Student: The target is small ribosomal subunit protein uS9 from Geotalea uraniireducens: MAAASFYGTGKRKSSIARVWLKPGTGVITVNHKTLDEYFGRETSKMVVKQPLELTENMGKFDIYVTVCGGGDSGQAGAIKHGITKALLEVDAALRGTLKKAGFVTRDSRIKERKKYGKKAARASFQFSKR

The starting nanobody is: QVQLVESGGGLVQPGGSLRLSCAASGFKFYGLIDGWFRQDPGKEREFVAALSWISGTTAYADSVKGRFTISRDNAKNTLYLQMNNPKPEDTAVYYCARGVSVKGRDRPERYQYWGQGTQVTVSS

Predicted starting complex, target first:
């Protein structure tokens, strides 16, 4: 029986995060440090936790992250994206909630305006936020 | 050390109701999926119902849909199976189980922890 570990990668600007979730008690480790040790800024820690809070799953997983590239906000966004992807591996039924909140795609790197007028006959929002 | 303990089994009349409980202890964390299975002697365990602790979604075997309801109490770390309108074919030993994968939740091999079982007998 393989250990239950759920994996996702996340990207934001030049930041790339690799995320492993296991059932646990809520310990979050980033590059061998606690979340508080790794990010000094409260907003970055909040961003990382958003997918867990939105789905009411704080405290249910131990989360191991390696992240590289970019600055703090890019890394926090990449981790958020990776956690979202890993949560979908845990339970695909979370997809509606996470997608509606805009967490599933990388589109926060695409400023904007969705009215980027890539108006092919259908709404071509593949390149816009959400 | 970790343990799942079923209770609430017994004799019930067709058309009545019975509620099974499964108390979990010794676990340091919630499972991802909890389920109920049942078994007649000499047969494989049959899926009854499952509940994801992660999304709250449920699944039921077709034979029990509309009659049985799976639920949980997070504060008590307890899983329930409400059996309404039971039929003689629902007679079996009922087992609760805890697993770490929501995929394949109707398959007993996806569950790592099992209770000892509680007998439910539906008689006319």

Tutor: Every structure and effect we discuss is a prediction, with no binding measurements behind it.

Student: Numbering each chain sequentially, does the nanobody edit I54M strengthen or weaken the complex?

Tutor: It is predicted to weaken it greatly. In CDR2, Ile54 nestles against the target's Phe61, Val90, Asp91 and Leu94, while its backbone hydrogen-bonds to Asn57. With methionine, no reliable binding pose emerges. Both side chains are hydrophobic, so the site probably cares about shape, preferring a compact, branched residue to a long, flexible one. The starting design remains our reference.

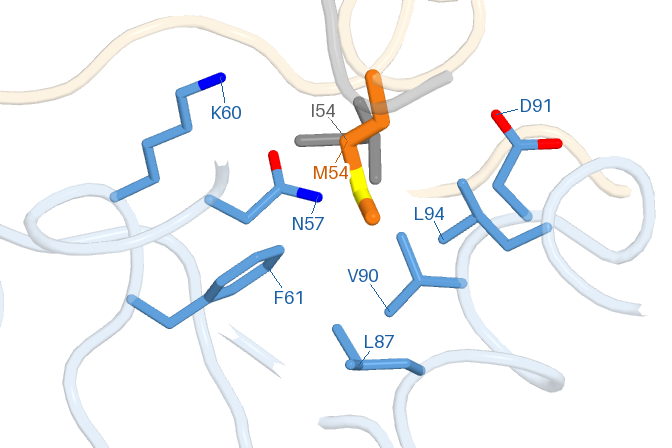
I54M, with the old side chain in gray, the new one in orange and target residues, including Phe61, Val90 and Leu94, in blue. Here and below, any dashes link polar atoms that lie close in one sampled model; the text follows the consensus of the predictions, so the two can differ.

Student: Does I54V/S101R do anything to binding at all?

Tutor: Not really, it is predicted to be neutral, so the reference stays. Val54 keeps the backbone bond and most of isoleucine's packing but no longer reaches the target's Phe61. In CDR3, Arg101 lies against the target's Phe6, where serine had no lasting contact. The loss and gain might cancel, or both might be minor.

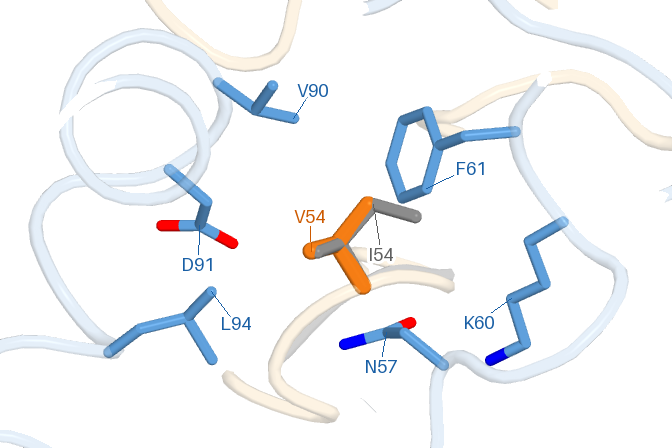
I54V beside the target's Asn57, Phe61, Val90 and Leu94.

Student: Is F29Y/V102M likely to hurt the interaction?

Tutor: Yes, it likely does, and neither edit is kept. In CDR1, Tyr29 covers the target's Pro23 and Gly24 just as phenylalanine does. In CDR3, Val102 rests on the target's Asp91, whereas methionine only grazes Val90 and Asp91. That looser fit is the more plausible cause, though the edits come together.

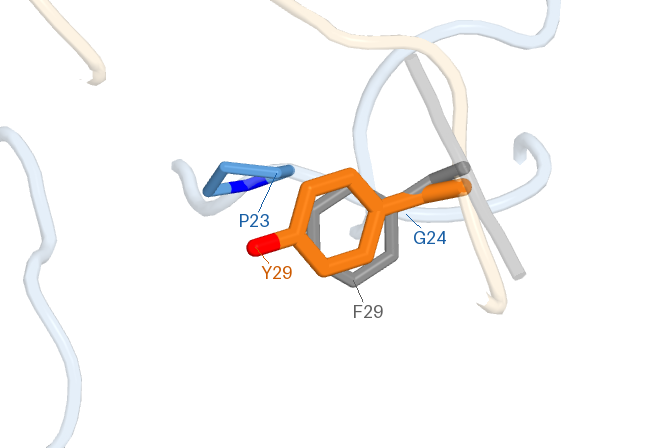
F29Y by the target's Pro23 and Gly24, with the old binder laid onto the new pose.

Student: Does Y30R/L32I/W53K strengthen or weaken the complex?

Tutor: Neither, by prediction, so the reference is unchanged. Tyr30 only brushes the target's Pro23, and arginine there brings a positive charge near the target's Lys60. Replacing Leu32 with isoleucine preserves packing on the target's Phe6 and Pro23 and trades Phe61 for Val90. Lys53 keeps tryptophan's hydrogen bond to Lys60, which uses the backbone and so needs no particular side chain.

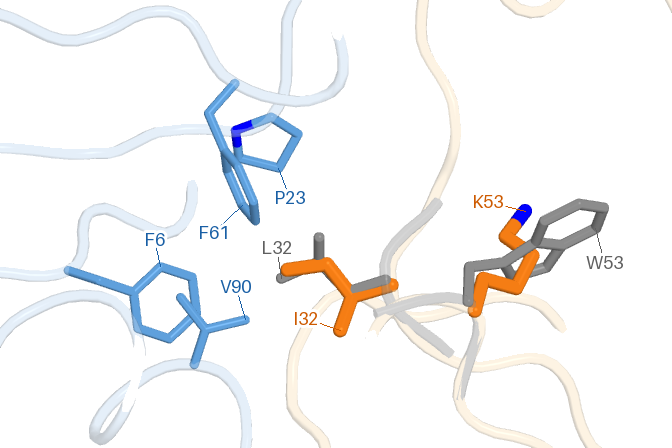
L32I and W53K, with the target's Phe6, Pro23, Phe61 and Val90.

Student: Does F29Y/Y30N/I54V do anything to binding?

Tutor: Yes, it strengthens predicted binding, and this mutant becomes the reference. Tyr29 stays on the target's Pro23 and Gly24, Asn30 gives up a faint contact with Pro23, and Val54 holds Asn57, Val90, Asp91 and Leu94 while releasing Phe61. These contacts don't explain the gain. Y30N is the only edit we haven't seen before, but it is not tested alone.

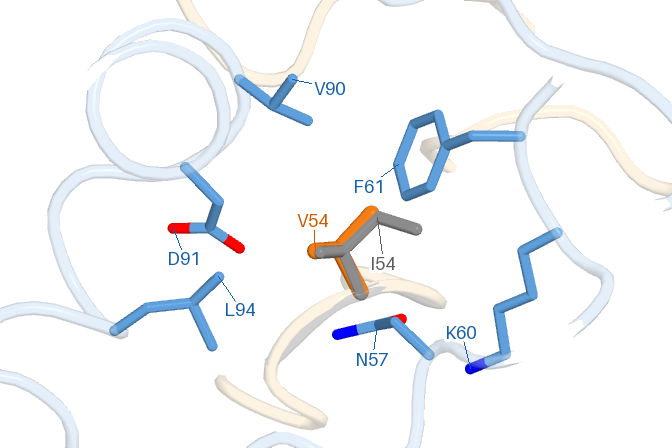
I54V among the target's Asn57, Phe61, Val90, Asp91 and Leu94.

Student: Could you tell me whether V100W is likely to hurt the interaction?

Tutor: No, it probably stays the same, and we keep valine. In CDR3, Val100 sits against the target's Met1 and Ala4, while tryptophan contacts Ala4 and Pro23. This spot seems to have room for a large hydrophobic ring without rewarding it.

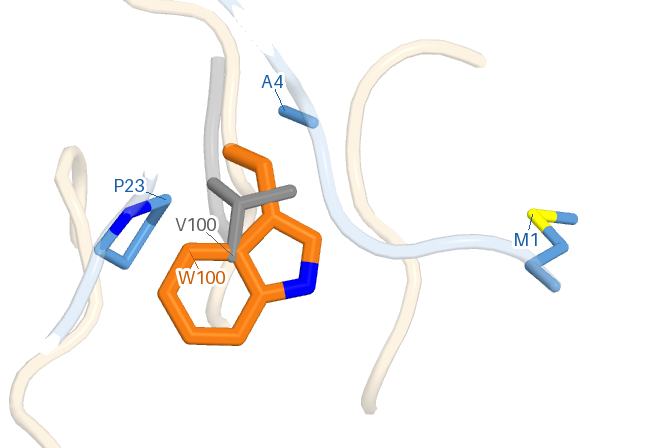
V100W near the target's Met1, Ala4 and Pro23.

Student: Does W53L/G104Y strengthen or weaken the complex?

Tutor: It strengthens the modelled complex, and both edits join the reference. Leu53 makes the same backbone bond to the target's Lys60 as tryptophan, and CDR3 position 104 has no persistent target contact as either glycine or tyrosine. An effect on loop shape is conceivable, but the contacts offer no explanation, and neither edit can be credited separately.

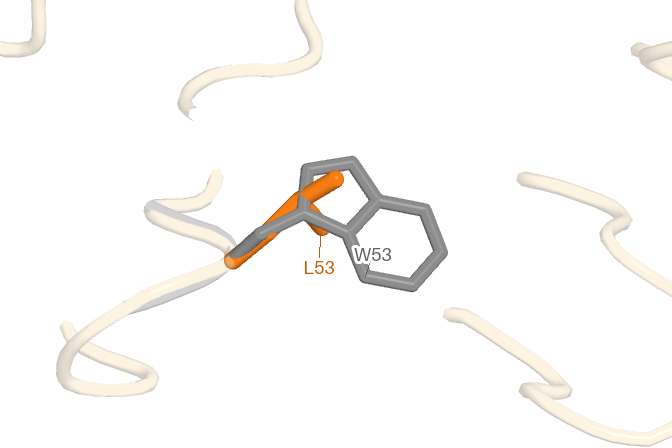
W53L, with no target residue close enough to be drawn.

Student: Does S52Y/L53Q have any effect on binding?

Tutor: Yes, predicted binding is far weaker, with no dependable pose, so we drop it. In the reference, Ser52 of CDR2 hydrogen-bonds to the target's Asp91, and Leu53 to Lys60 through its backbone. Position 53 has accepted quite different side chains, so I suspect Tyr52, whose ring would put the hydroxyl far from where serine holds it.

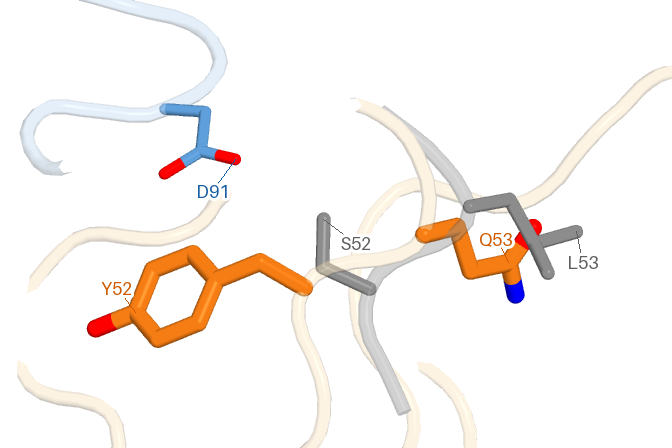
S52Y and L53Q, with the target's Asp91.

Student: Is Y29F/L53D/V54I likely to hurt the interaction?

Tutor: Yes, it is expected to, and the reference stands. Asp53 adds a salt bridge to the target's Lys60, and Ile54 adds packing on Asn57 and Phe61. However, Phe29 lacks the contact Tyr29 now has with the target's Met1, and the binder's Val100 loses Met1 too. Those losses may matter, or the salt bridge may not repay the cost of taking water away from its charges. Added contacts need not mean a better design.

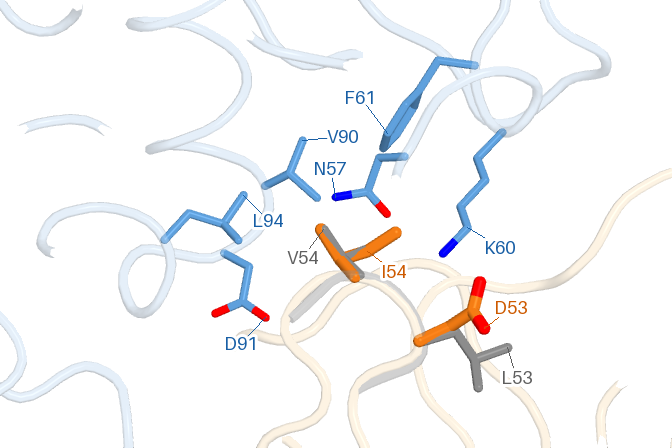
V54I and L53D by the target's Asn57, Lys60 and Phe61, with the old binder laid onto the new pose.

Student: Does G31V/V54H strengthen or weaken the complex?

Tutor: It weakens it sharply in the prediction, leaving no trustworthy pose, and is discarded. Gly31 in CDR1 only skims the target's Met1, while Val54 fills the patch around Val90 and Leu94. A polar histidine ring probably fits there badly, though replacing a flexible glycine could also strain CDR1.

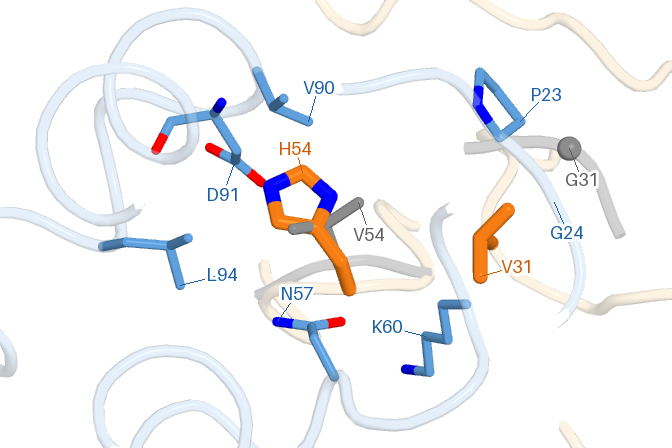
V54H and G31V laid onto the reference pose, with the target's Pro23, Gly24, Val90 and Leu94.

Student: Does S55R do anything to binding at all?

Tutor: Yes, it is predicted to weaken it severely, so serine stays. Ser55 in CDR2 hydrogen-bonds to the target's Asp91 and tucks against Leu94, and the arginine mutant has no convincing pose. Arginine could in principle pair with aspartate, but it is probably too long for this close approach.

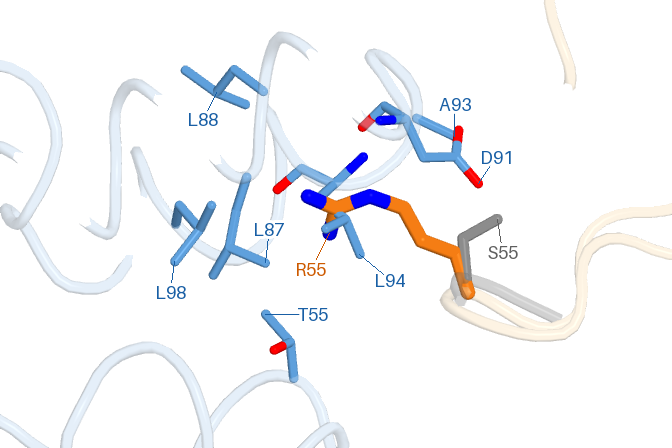
S55R laid onto the reference pose, near the target's Asp91, Ala93 and Leu94.

Student: Could you tell me whether S101H is likely to hurt the interaction?

Tutor: No, it should actually help, and it enters the reference. Ser101 has no regular target contact, and histidine just grazes the target's Ala4. Elsewhere, the binder's Ser55 gains a backbone hydrogen bond to the target's Asp91, and Val100 gains packing on Pro23. The benefit may therefore be indirect, from the loops settling better against the target.

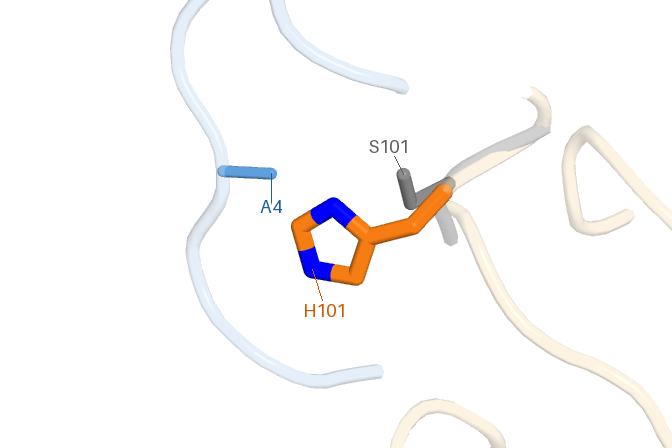
S101H next to the target's Ala4.

Student: Does Y29I/S55R/K103E strengthen or weaken the complex?

Tutor: It greatly weakens the predicted complex, which has no reliable pose, and we keep the reference. The edits remove Tyr29's ring from the target's Pro23, Gly24 and Thr25, take Ser55 from Asp91, and reverse the charge of the binder's Lys103, which has no lasting contact at this stage. S55R is enough for such a loss on its own, so we learn little about the other two.

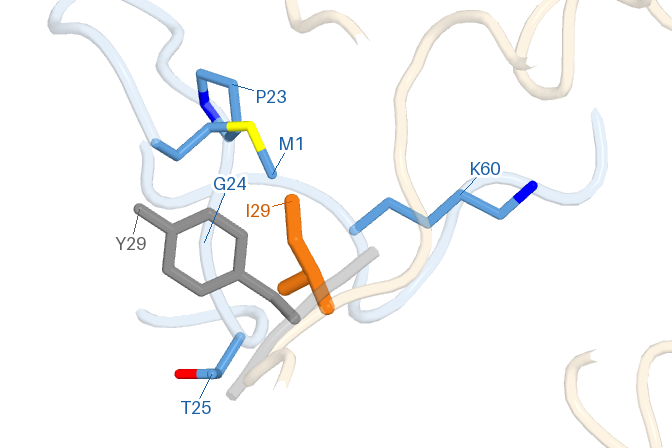
Y29I laid onto the reference pose, by the target's Pro23, Gly24 and Thr25.

Student: Does V100K affect binding?

Tutor: Yes, it weakens computed binding greatly and is not kept. Val100 packs against the target's Ala4 and Pro23, whereas lysine makes only glancing contact with Ala4 and Phe6. The binder's His101 picks up Phe6 and its Lys103 forms a salt bridge with the target's Glu89, but these don't compensate. Since tryptophan is tolerated here, charge on a nonpolar surface seems a likelier problem than size.

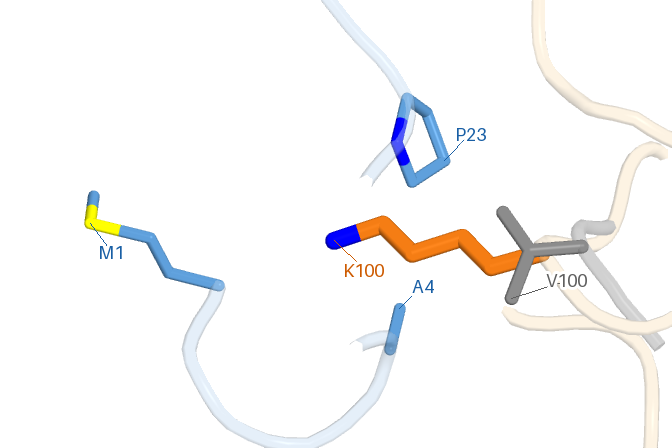
V100K near the target's Met1, Ala4 and Pro23.

Student: Is G31D/S52L/S55D likely to hurt the interaction?

Tutor: Yes, it likely hurts badly, and with no credible pose it is set aside. Gly31 has no stable target contact, but Ser52 and Ser55 both hydrogen-bond to the target's Asp91. Leucine has no hydroxyl to offer, and Asp55 would bring a like charge close. Either could be responsible, as could the loss of glycine.

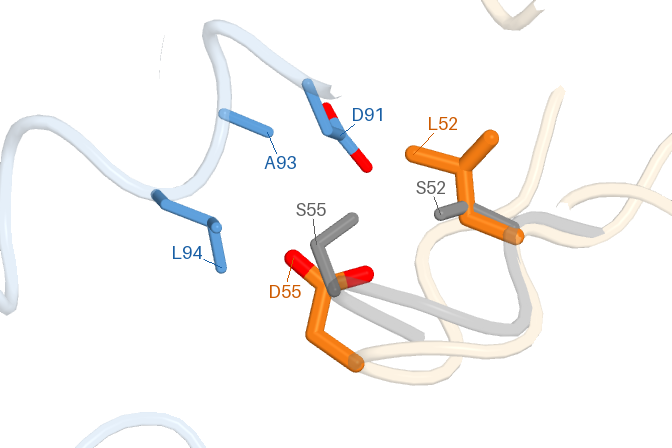
S55D and S52L laid onto the reference pose, with the target's Asp91, Ala93 and Leu94.

Student: Does L32N/V100I strengthen or weaken the complex?

Tutor: It is predicted to weaken it, so the reference holds. Leu32 in CDR1 lies among the target's Phe6, Pro23 and Phe61, and asparagine gives these up for Val90. Ile100 keeps the target's Ala4 but loses Pro23. A polar amide likely suits those nonpolar rings poorly, although both edits shed packing and may share the cost.

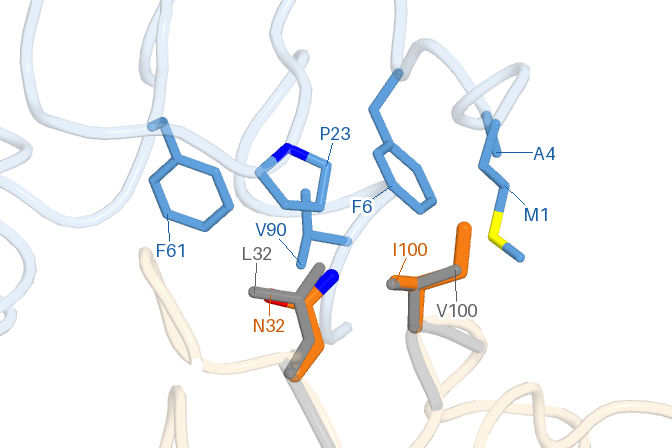
L32N and V100I, with the target's Ala4, Phe6, Pro23, Phe61 and Val90.

Student: Does S55D alone do anything to binding?

Tutor: Yes, predicted binding falls steeply, no dependable pose remains, and we keep Ser55. Its hydroxyl can donate a hydrogen bond to the target's Asp91, whereas a carboxylate would be expected to repel it. With both charges faring so poorly, the position appears to need something small and neutral.

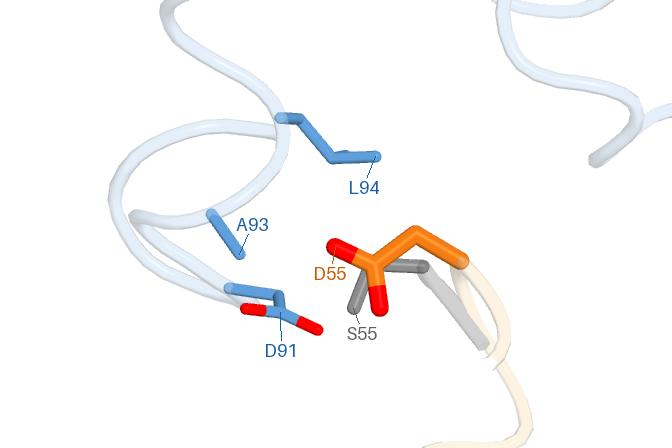
S55D laid onto the reference pose, beside the target's Asp91, Ala93 and Leu94.

Student: Is V54F/S55A/Q112T likely to hurt the interaction?

Tutor: Yes, it is expected to hurt greatly, again without a reliable pose. Phenylalanine may crowd Val54's place against the target's Val90 and Leu94, and alanine lacks the hydroxyl Ser55 offers Asp91. Threonine also shortens Gln112, the CDR3 residue resting on the target's Ala2. Their effects can't be separated, and none is kept.

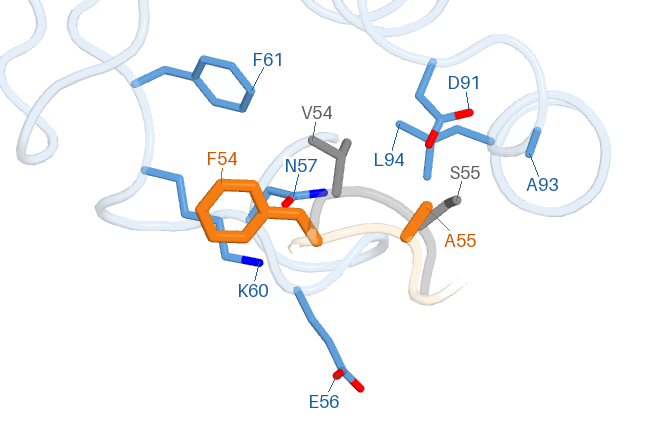
V54F and S55A laid onto the reference pose, among the target's Asn57, Phe61, Asp91 and Leu94.

Student: Which design is best overall?

Tutor: The reference carrying F29Y/Y30N/W53L/I54V/S101H/G104Y. It is predicted to bind far better than the start, with a confidently modelled interface: QVQLVESGGGLVQPGGSLRLSCAASGFKYNGLIDGWFRQDPGKEREFVAALSLVSGTTAYADSVKGRFTISRDNAKNTLYLQMNNPKPEDTAVYYCARGVHVKYRDRPERYQYWGQGTQVTVSS

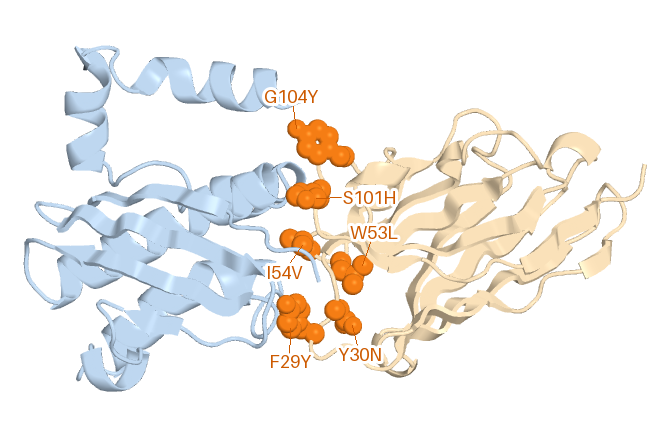
The whole final complex, with the target in pale blue, the binder in pale orange and side chains that differ from the start as orange spheres.

Student: What does this target want from a binder?

Tutor: The predictions favor a close-fitting CDR2. That means serines at binder positions 52 and 55 hydrogen-bonding to the target's Asp91, and a compact, branched residue at 54, valine in the best design, against Val90 and Leu94. The backbones of 53 and 54 bond to the target's Lys60 and Asn57, with more side-chain freedom at 53.

Around that core they favor nonpolar packing: an aromatic residue at 29 over the target's Pro23 and Gly24, leucine or isoleucine at 32 by Phe6, a hydrophobic residue at 100 on Ala4, and valine at 102 against Asp91. His101 seems to help indirectly.

The clearest things to avoid are methionine at 54, either charge at 55 and lysine at 100. Rings at 54, bulk at 52, a polar residue at 32 and methionine at 102 also look unfavorable, though that evidence comes only from combined edits.